Student: What is the target, and where does the binder sit?

Tutor: It is a YitH/HolE acetyltransferase (GNAT) domain-containing protein from Acidobacteriota. The site is an exposed strand with neighbouring helices and loops, where a 63-residue minibinder lays its first strand alongside the target's.

Student: The target sequence is MGRPLYRQLGFEDECPIERWARIGGTRELPGAPGGARPREPAPVAAAAALDCGAFGADRSELLSLLAAGDSADLPGEGFAMGRPGSRAAYFGPCVARSPEAARTLLEWFLARRQGETVYWDLLPGNPAAIRLARAAGFEPLRRLVRMARPGRARQPPDEPLRRRDSDVFAIAGFEYG

The starting binder is MELKPIFTYVFHDEDDGKYLVATVIEDENGNFWLSPYDDDGESKTFKISDSHFAFLVRRADAR

The predicted pose of the binder on its target:
Amino acid sequence: MGRPLYRQLGFEDECPIERWARIGGTRELPGAPGGARPREPAPVAAAAALDCGAFGADRSELLSLLAAGDSADLPGEGFAMGRPGSRAAYFGPCVARSPEAARTLLEWFLARRQGETVYWDLLPGNPAAIRLARAAGFEPLRRLVRMARPGRARQPPDEPLRRRDSDVFAIAGFEYG
Amino acid sequence: MELKPIFTYVFHDEDDGKYLVATVIEDENGNFWLSPYDDDGESKTFKISDSHFAFLVRRADAR
């Protein structure tokens, strides 16, 4: 059962996403030289500004909902959130202007969730995220393909999509887009 | 209030066969909502901005 069946029902493939996992948290992260301590919690307005720069969309409502979990930022440089899950803690969303900022935020999250298995959903189109995941002891767990089926006809705005995938180090979740 | 689904999407998990479903919904006042489903329990439907809606719709068209 898979994509061919959903394609017959009108679903279409979208970009791939990879879930990576770090089991049991025993591997040390490479230290970031001179790393700053992230601010906890990330103010939602600051996170939303960084997120809008990366996604071209105002996702403030989503970020306010996710802020109930773990959050931190490096002001103007990046933010990350995370949450518990039934099988693993979840690292995401994470938007950062550099791999160094993403590393600092990842290290912050792993320290908070020490000893836990962690899931991280990343875009294969961001190779810096892949390198960071490997360096932090994550391994690819599975590849997921997001499929979508249009419902009743809706006219989207004509403006072009301007997502900057290189700034997206972790998505918020498959269900959030 | 009446809720009108606009589109849905699923995720194919090749290892588990599980599929996550999320639906974008329009209410009778023209507001958009996202209704995610996850395997941990209840989904939470929440309002989204017009630009968040536009991102979700245009992402389905991008290749």

How should I read the results?

Tutor: Every structure and effect on binding here is a model's prediction, a plausible guess rather than a measurement. Each mutant is built on the working design, the best binder so far, and compared with it.

Student: What does D15E do? This binder loop aspartate only grazes target L141 and R142.

Tutor: Predicted affinity is essentially unchanged. The longer glutamate forms a salt bridge with target R142, but contacts along the binder's helix are lost, perhaps cancelling the gain. D15 stays.

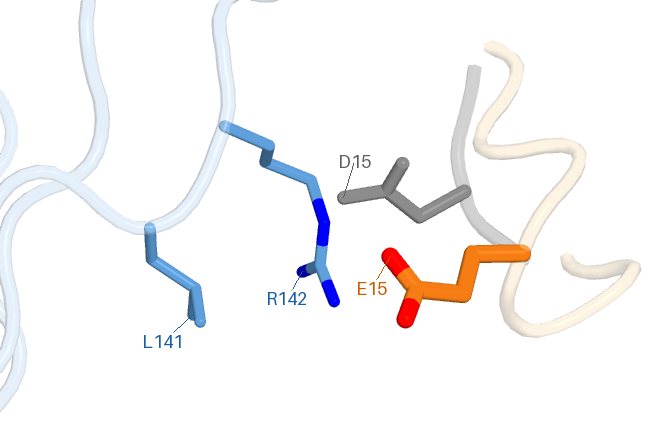
D15E near target L141 and R142, with the old side chain gray, the new one orange and target residues blue. In every panel, a dashed line is a polar contact in that particular model; some don't hold up in repeat predictions, and the text doesn't count them.

Student: And K44R, at a loop lysine with no lasting target contact?

Tutor: The predicted effect is neutral. Arginine finds no steady partner either, so the lysine remains.

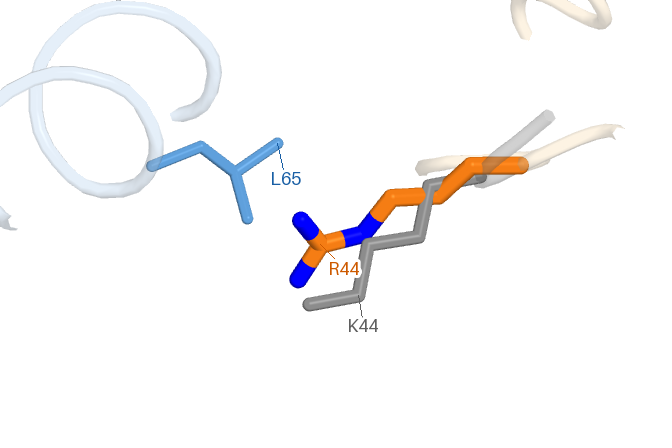
K44R with target L65.

Student: Y9W changes the first strand. The tyrosine rests against target R146, A148 and E175, and hydrogen-bonds to the backbone of E175 and G177.

Tutor: It comes out ahead in the prediction and becomes the working design. Tryptophan lies against target R146, A148 and G177 and hydrogen-bonds to the backbone of F174. Its ring may fit better between the target's strand and C-terminal end.

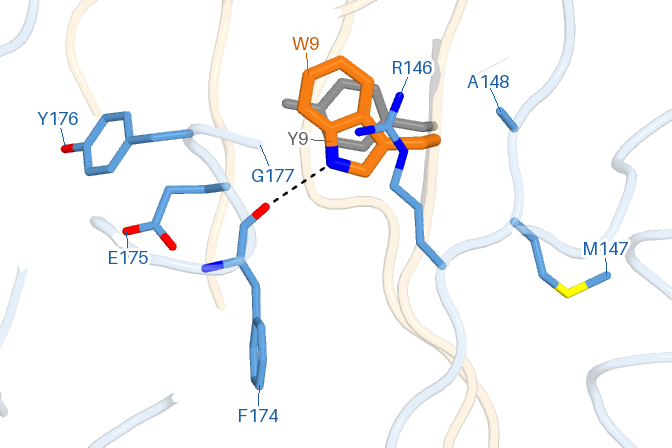
Y9W among target R146, A148 and F174 to G177.

Student: What if W9H replaces that tryptophan, with those contacts?

Tutor: The two are level in silico, and W9 stays. Histidine touches only target R146, although binder F7 and E14 gain contacts that may compensate. Ring size alone therefore cannot explain the preference over tyrosine.

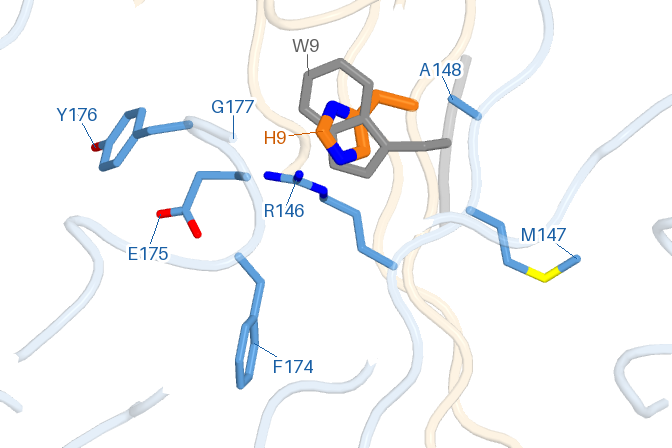
W9H among target R146, A148 and F174 to G177.

Student: In the binder's helix, H52 leans on target R59 and L62. How does H52L fare?

Tutor: The predicted effect is strongly negative, so it is dropped. The model cannot place this mutant with confidence, leaving no contacts to interpret. Possibly the position needs a flat ring or a polar group, and leucine has neither.

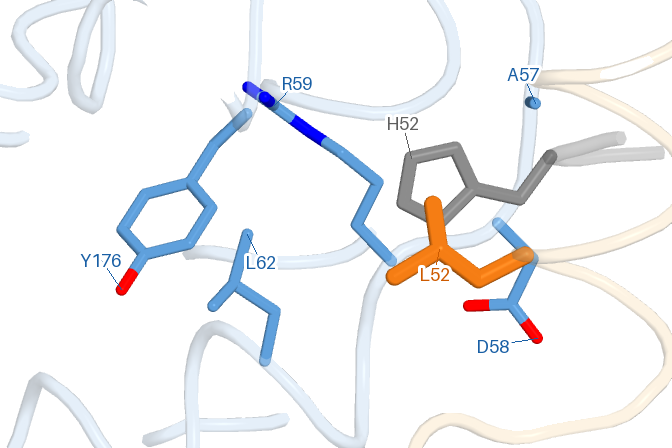
H52L near target A57, D58, R59, L62 and Y176.

Student: What about D13I? In the working design, this strand aspartate has no consistent partner.

Tutor: Predicted affinity holds steady. Isoleucine settles against target R142 and L144, but the added nonpolar contact brings no evident advantage. We keep D13.

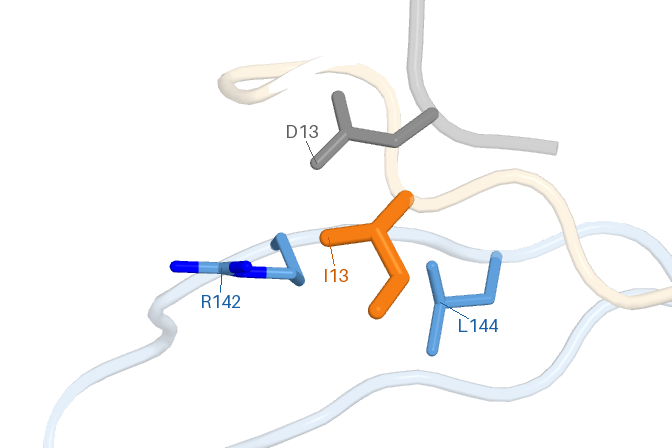
D13I beside target R142 and L144.

Student: F11T swaps a first-strand phenylalanine that touches target L144 and F174.

Tutor: Predicted affinity increases greatly, and this is the new working design. Threonine keeps both neighbours, while binder E14 and D15 gain hydrogen bonds to the backbone of target R143. A small, beta-branched residue favors strand geometry and probably lets the pairing extend toward that loop.

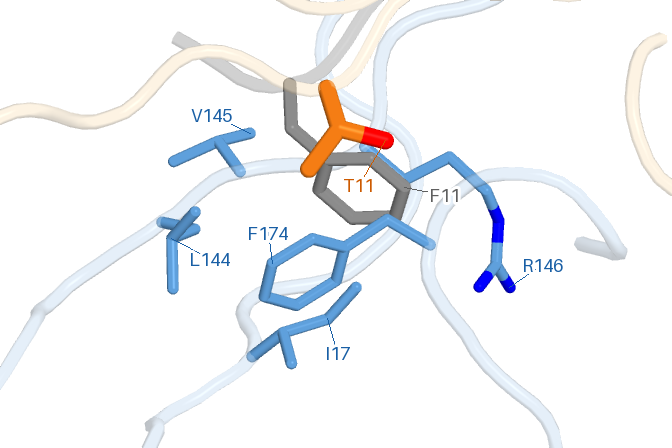
F11T with target I17, L144, V145, R146 and F174.

Student: Now D13E/L34M/P36E. Binder D13 currently forms a salt bridge with target R142 and touches L144. In the binder's third strand, L34 contacts target Y176, and P36 contacts E175 and Y176.

Tutor: The mutant falls far behind in the prediction and is discarded. Binder E13 loses the salt bridge, and M34 touches target E175 and Y176. Binder E36 hydrogen-bonds to Y176 but brings negative charge close to E175. Repulsion is a plausible cost, though the substitutions cannot be judged separately.

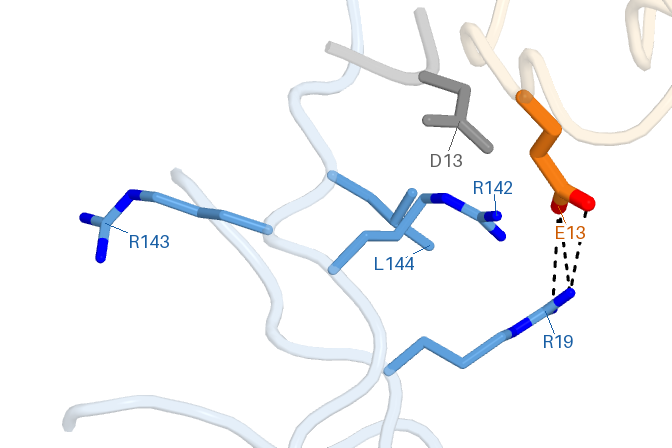
D13E with target R19, R142, R143 and L144.

Student: And R58A, where the binder's helix arginine lies against target L161?

Tutor: It underperforms badly in silico, so R58 stays. Alanine touches target P157 instead, and distant contacts from binder V10 and D15 disappear. The long side chain may help seat the helix and thereby the whole binder.

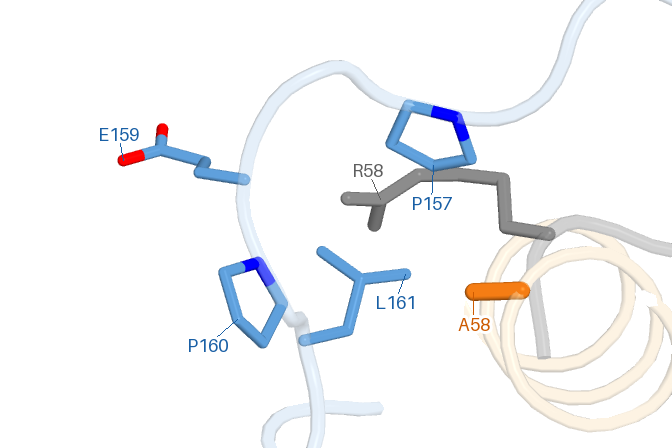
R58A near target P157, E159, P160 and L161.

Student: Binder F55, also in the helix, nestles among the target's own F55, G56, A57 and L161. What happens with F55W?

Tutor: Predicted affinity decreases sharply, and phenylalanine is retained. Tryptophan keeps target F55 and A57 but trades G56 and L161 for G177, while binder E14 loses its strand pairing. The larger ring probably fits this pocket poorly.

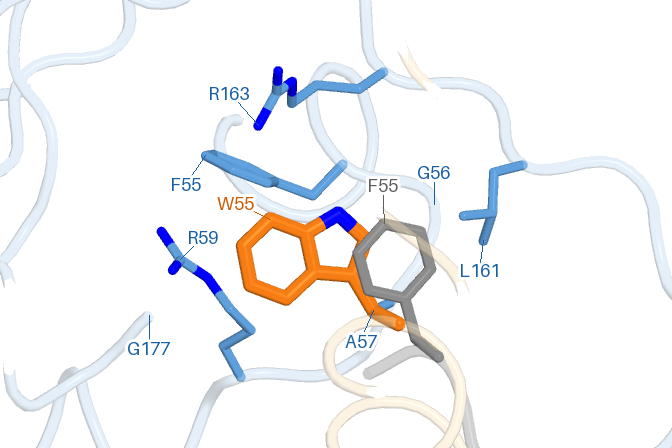
F55W among target F55, G56, A57, L161 and G177.

Student: How about D40E, at a loop aspartate that makes no stable contact?

Tutor: The prediction is a tie. Glutamate reaches target S86 with a hydrogen bond, but such a bond may gain little over one to water. It is not adopted.

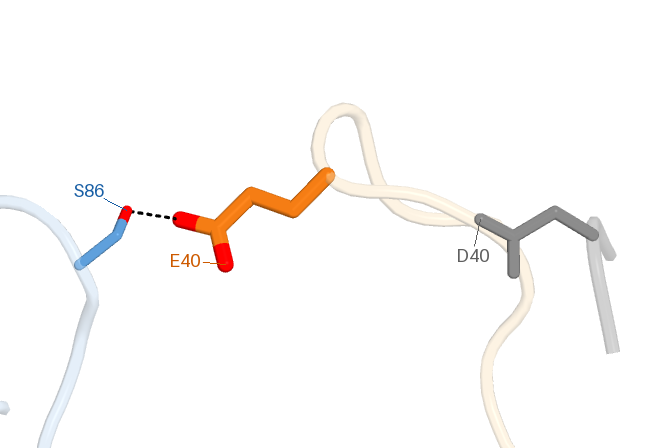
D40E near target S86, with the old binder laid onto the new pose.

Student: D61E lengthens a helix aspartate that hydrogen-bonds to the backbone of target G151.

Tutor: There is no appreciable predicted effect. Glutamate exchanges that bond for contact with target P150, apparently an even trade, and D61 stays.

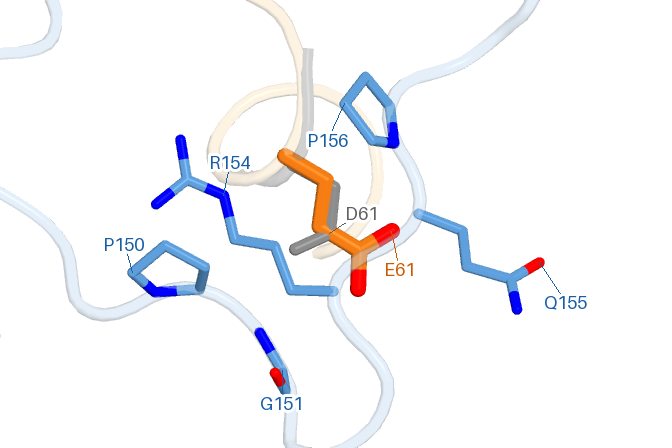
D61E with target P150, G151, R154, Q155 and P156.

Student: Consider A22M/R59Q/D61N. Binder A22, in the second strand, touches target E175, and D61 has that G151 bond. Binder R59, in the helix, contacts target L161 and forms a salt bridge with target E14, though it sits near R146 and R163.

Tutor: The predicted effect is negative, so none is kept. Methionine reaches target E175 and Y176, the glutamine and asparagine merely brush the target, and the binder shifts. Lost polar contacts or added bulk could be responsible. Removing a positive charge near target arginines does not rescue this combination.

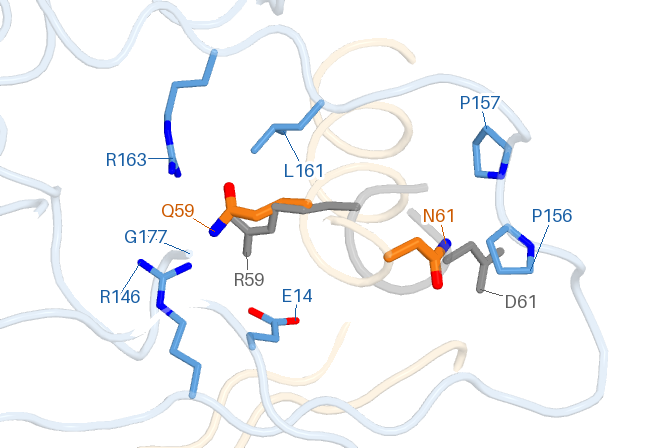
R59Q and D61N with target E14, R146, P156, P157, L161 and R163.

Student: What of I6V/D38N/H52Y? Binder I6 in the first strand and D38 in a loop have no regular partners, while H52 now touches just target R59.

Tutor: This mutant outperforms the working design in silico and replaces it. Valine still makes no steady contact, but asparagine hydrogen-bonds to target E175, which aspartate would tend to repel. Tyrosine fits against target F55, R59 and L62 and hydrogen-bonds to the backbone of Y176. That agrees with a preference for a polar ring at binder position 52, but no single substitution can claim the gain.

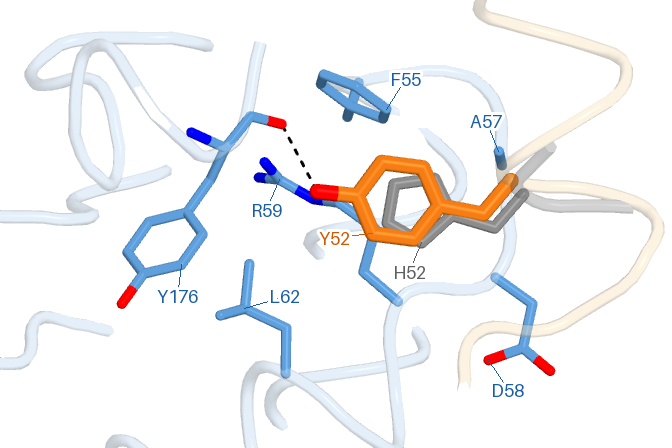
H52Y among target F55, A57, D58, R59, L62 and Y176.

Student: Then F55Q? The binder's phenylalanine now contacts target F55, G56, A57, L161 and R163.

Tutor: It comes out behind in the prediction and is set aside. Glutamine hydrogen-bonds to the backbone of target R162 but loses L161 and R163. Together with the tryptophan result, this suggests the pocket prefers a nonpolar side chain of phenylalanine's size.

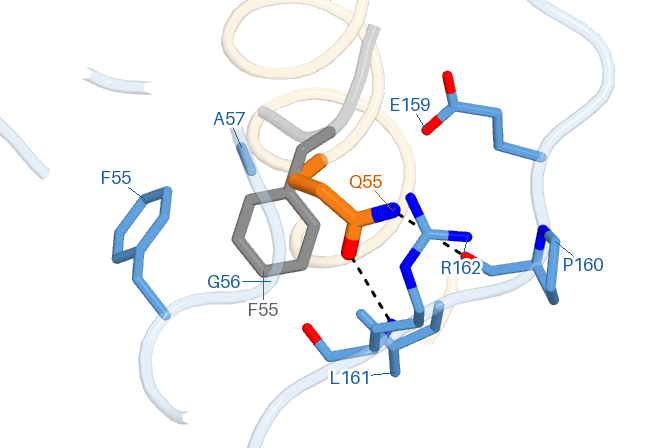
F55Q with target F55, G56, A57, L161 and R162.

Student: Binder D16, in the loop after the first strand, forms a salt bridge with target R142. What does D16G do?

Tutor: Predicted affinity decreases steeply, so D16 stays. Glycine makes no lasting contact, and the salt bridge from binder E14 to target R3 also goes. Lost charge and a floppier loop are both likely costs.

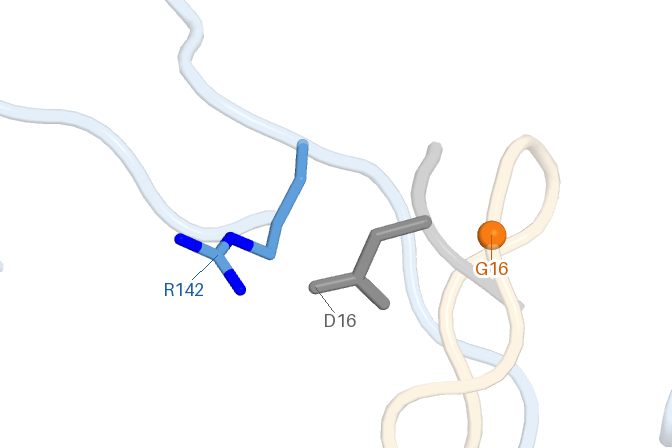
D16G beside target R142.

Student: And P36A, where the binder's proline sits against target E175 and Y176?

Tutor: It underperforms by a wide margin in silico, and proline remains. Alanine keeps E175 but loses Y176, and binder N38 loses its bond to E175. Proline's rigid ring probably supplies both packing and local shape, which could also bear on the earlier mutant containing P36E.

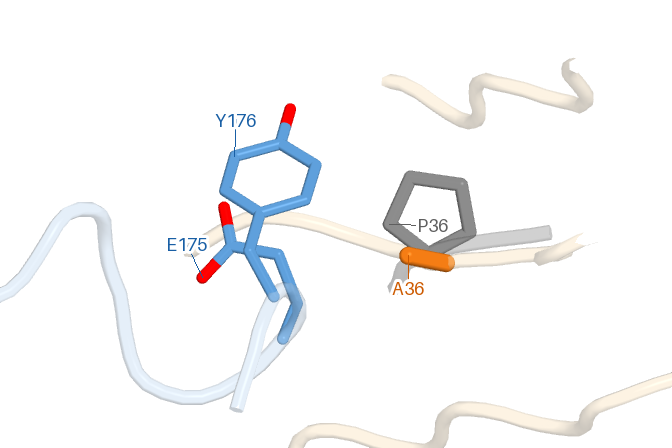
P36A beside target E175 and Y176.

Student: What does D40E do in this background, where the aspartate skims target G85 and S86?

Tutor: Predicted affinity again hardly moves. Glutamate touches and hydrogen-bonds to target S86, seemingly too peripheral a contact to matter, so D40 stays.

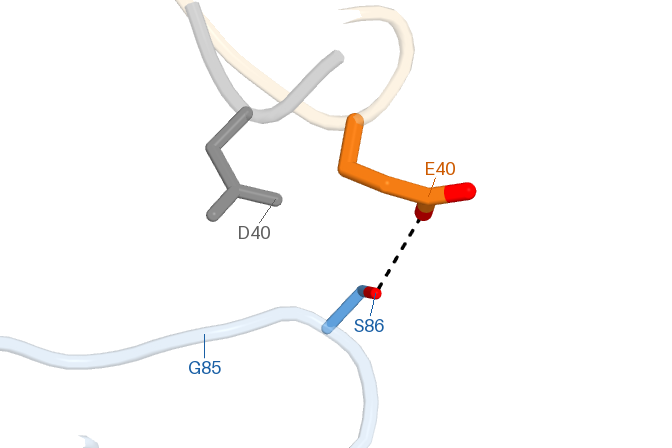
D40E near target G85 and S86.

Student: Which design is best overall?

Tutor: The one carrying I6V/Y9W/F11T/D38N/H52Y, which has a confidently modelled interface and comes out far ahead of the start in the prediction.

Its sequence is MELKPVFTWVTHDEDDGKYLVATVIEDENGNFWLSPYNDDGESKTFKISDSYFAFLVRRADAR

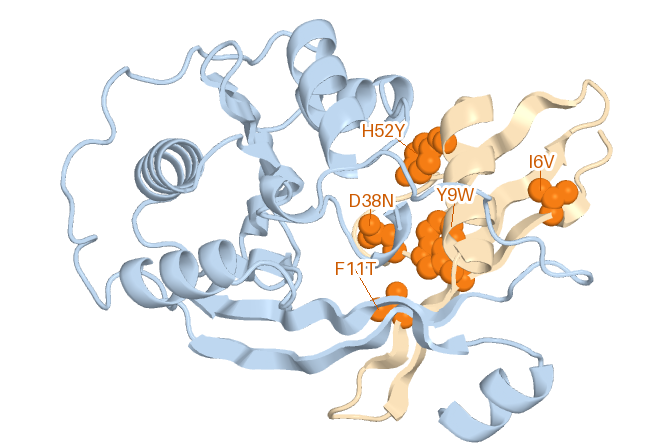
The final complex, with the target pale blue, the binder pale orange and side chains that differ from the start as orange spheres.

Student: So what does this target want from a binder?

Tutor: The predictions favor a strand whose backbone pairs with target R143, V145 and M147. On the binder, they favor tryptophan at 9, with histidine about as good, and compact threonine over phenylalanine at 11. The following loop suits acidic residues facing the target's arginines, especially D16 against R142.

Elsewhere on the binder, they favor proline at 36 against target Y176, phenylalanine at 55 in its pocket, and the long arginine at 58 against target L161. Position 52 appears to suit a polar ring, although the gain with tyrosine is shared with I6V and D38N.

They disfavor leucine at 52, tryptophan or glutamine at 55, and trimming 16, 36 or 58 to glycine or alanine. An acid beside target E175 is also suspect. Conservative swaps at binder positions 15, 40, 44 and 61 bring no predicted benefit, even when they add a contact.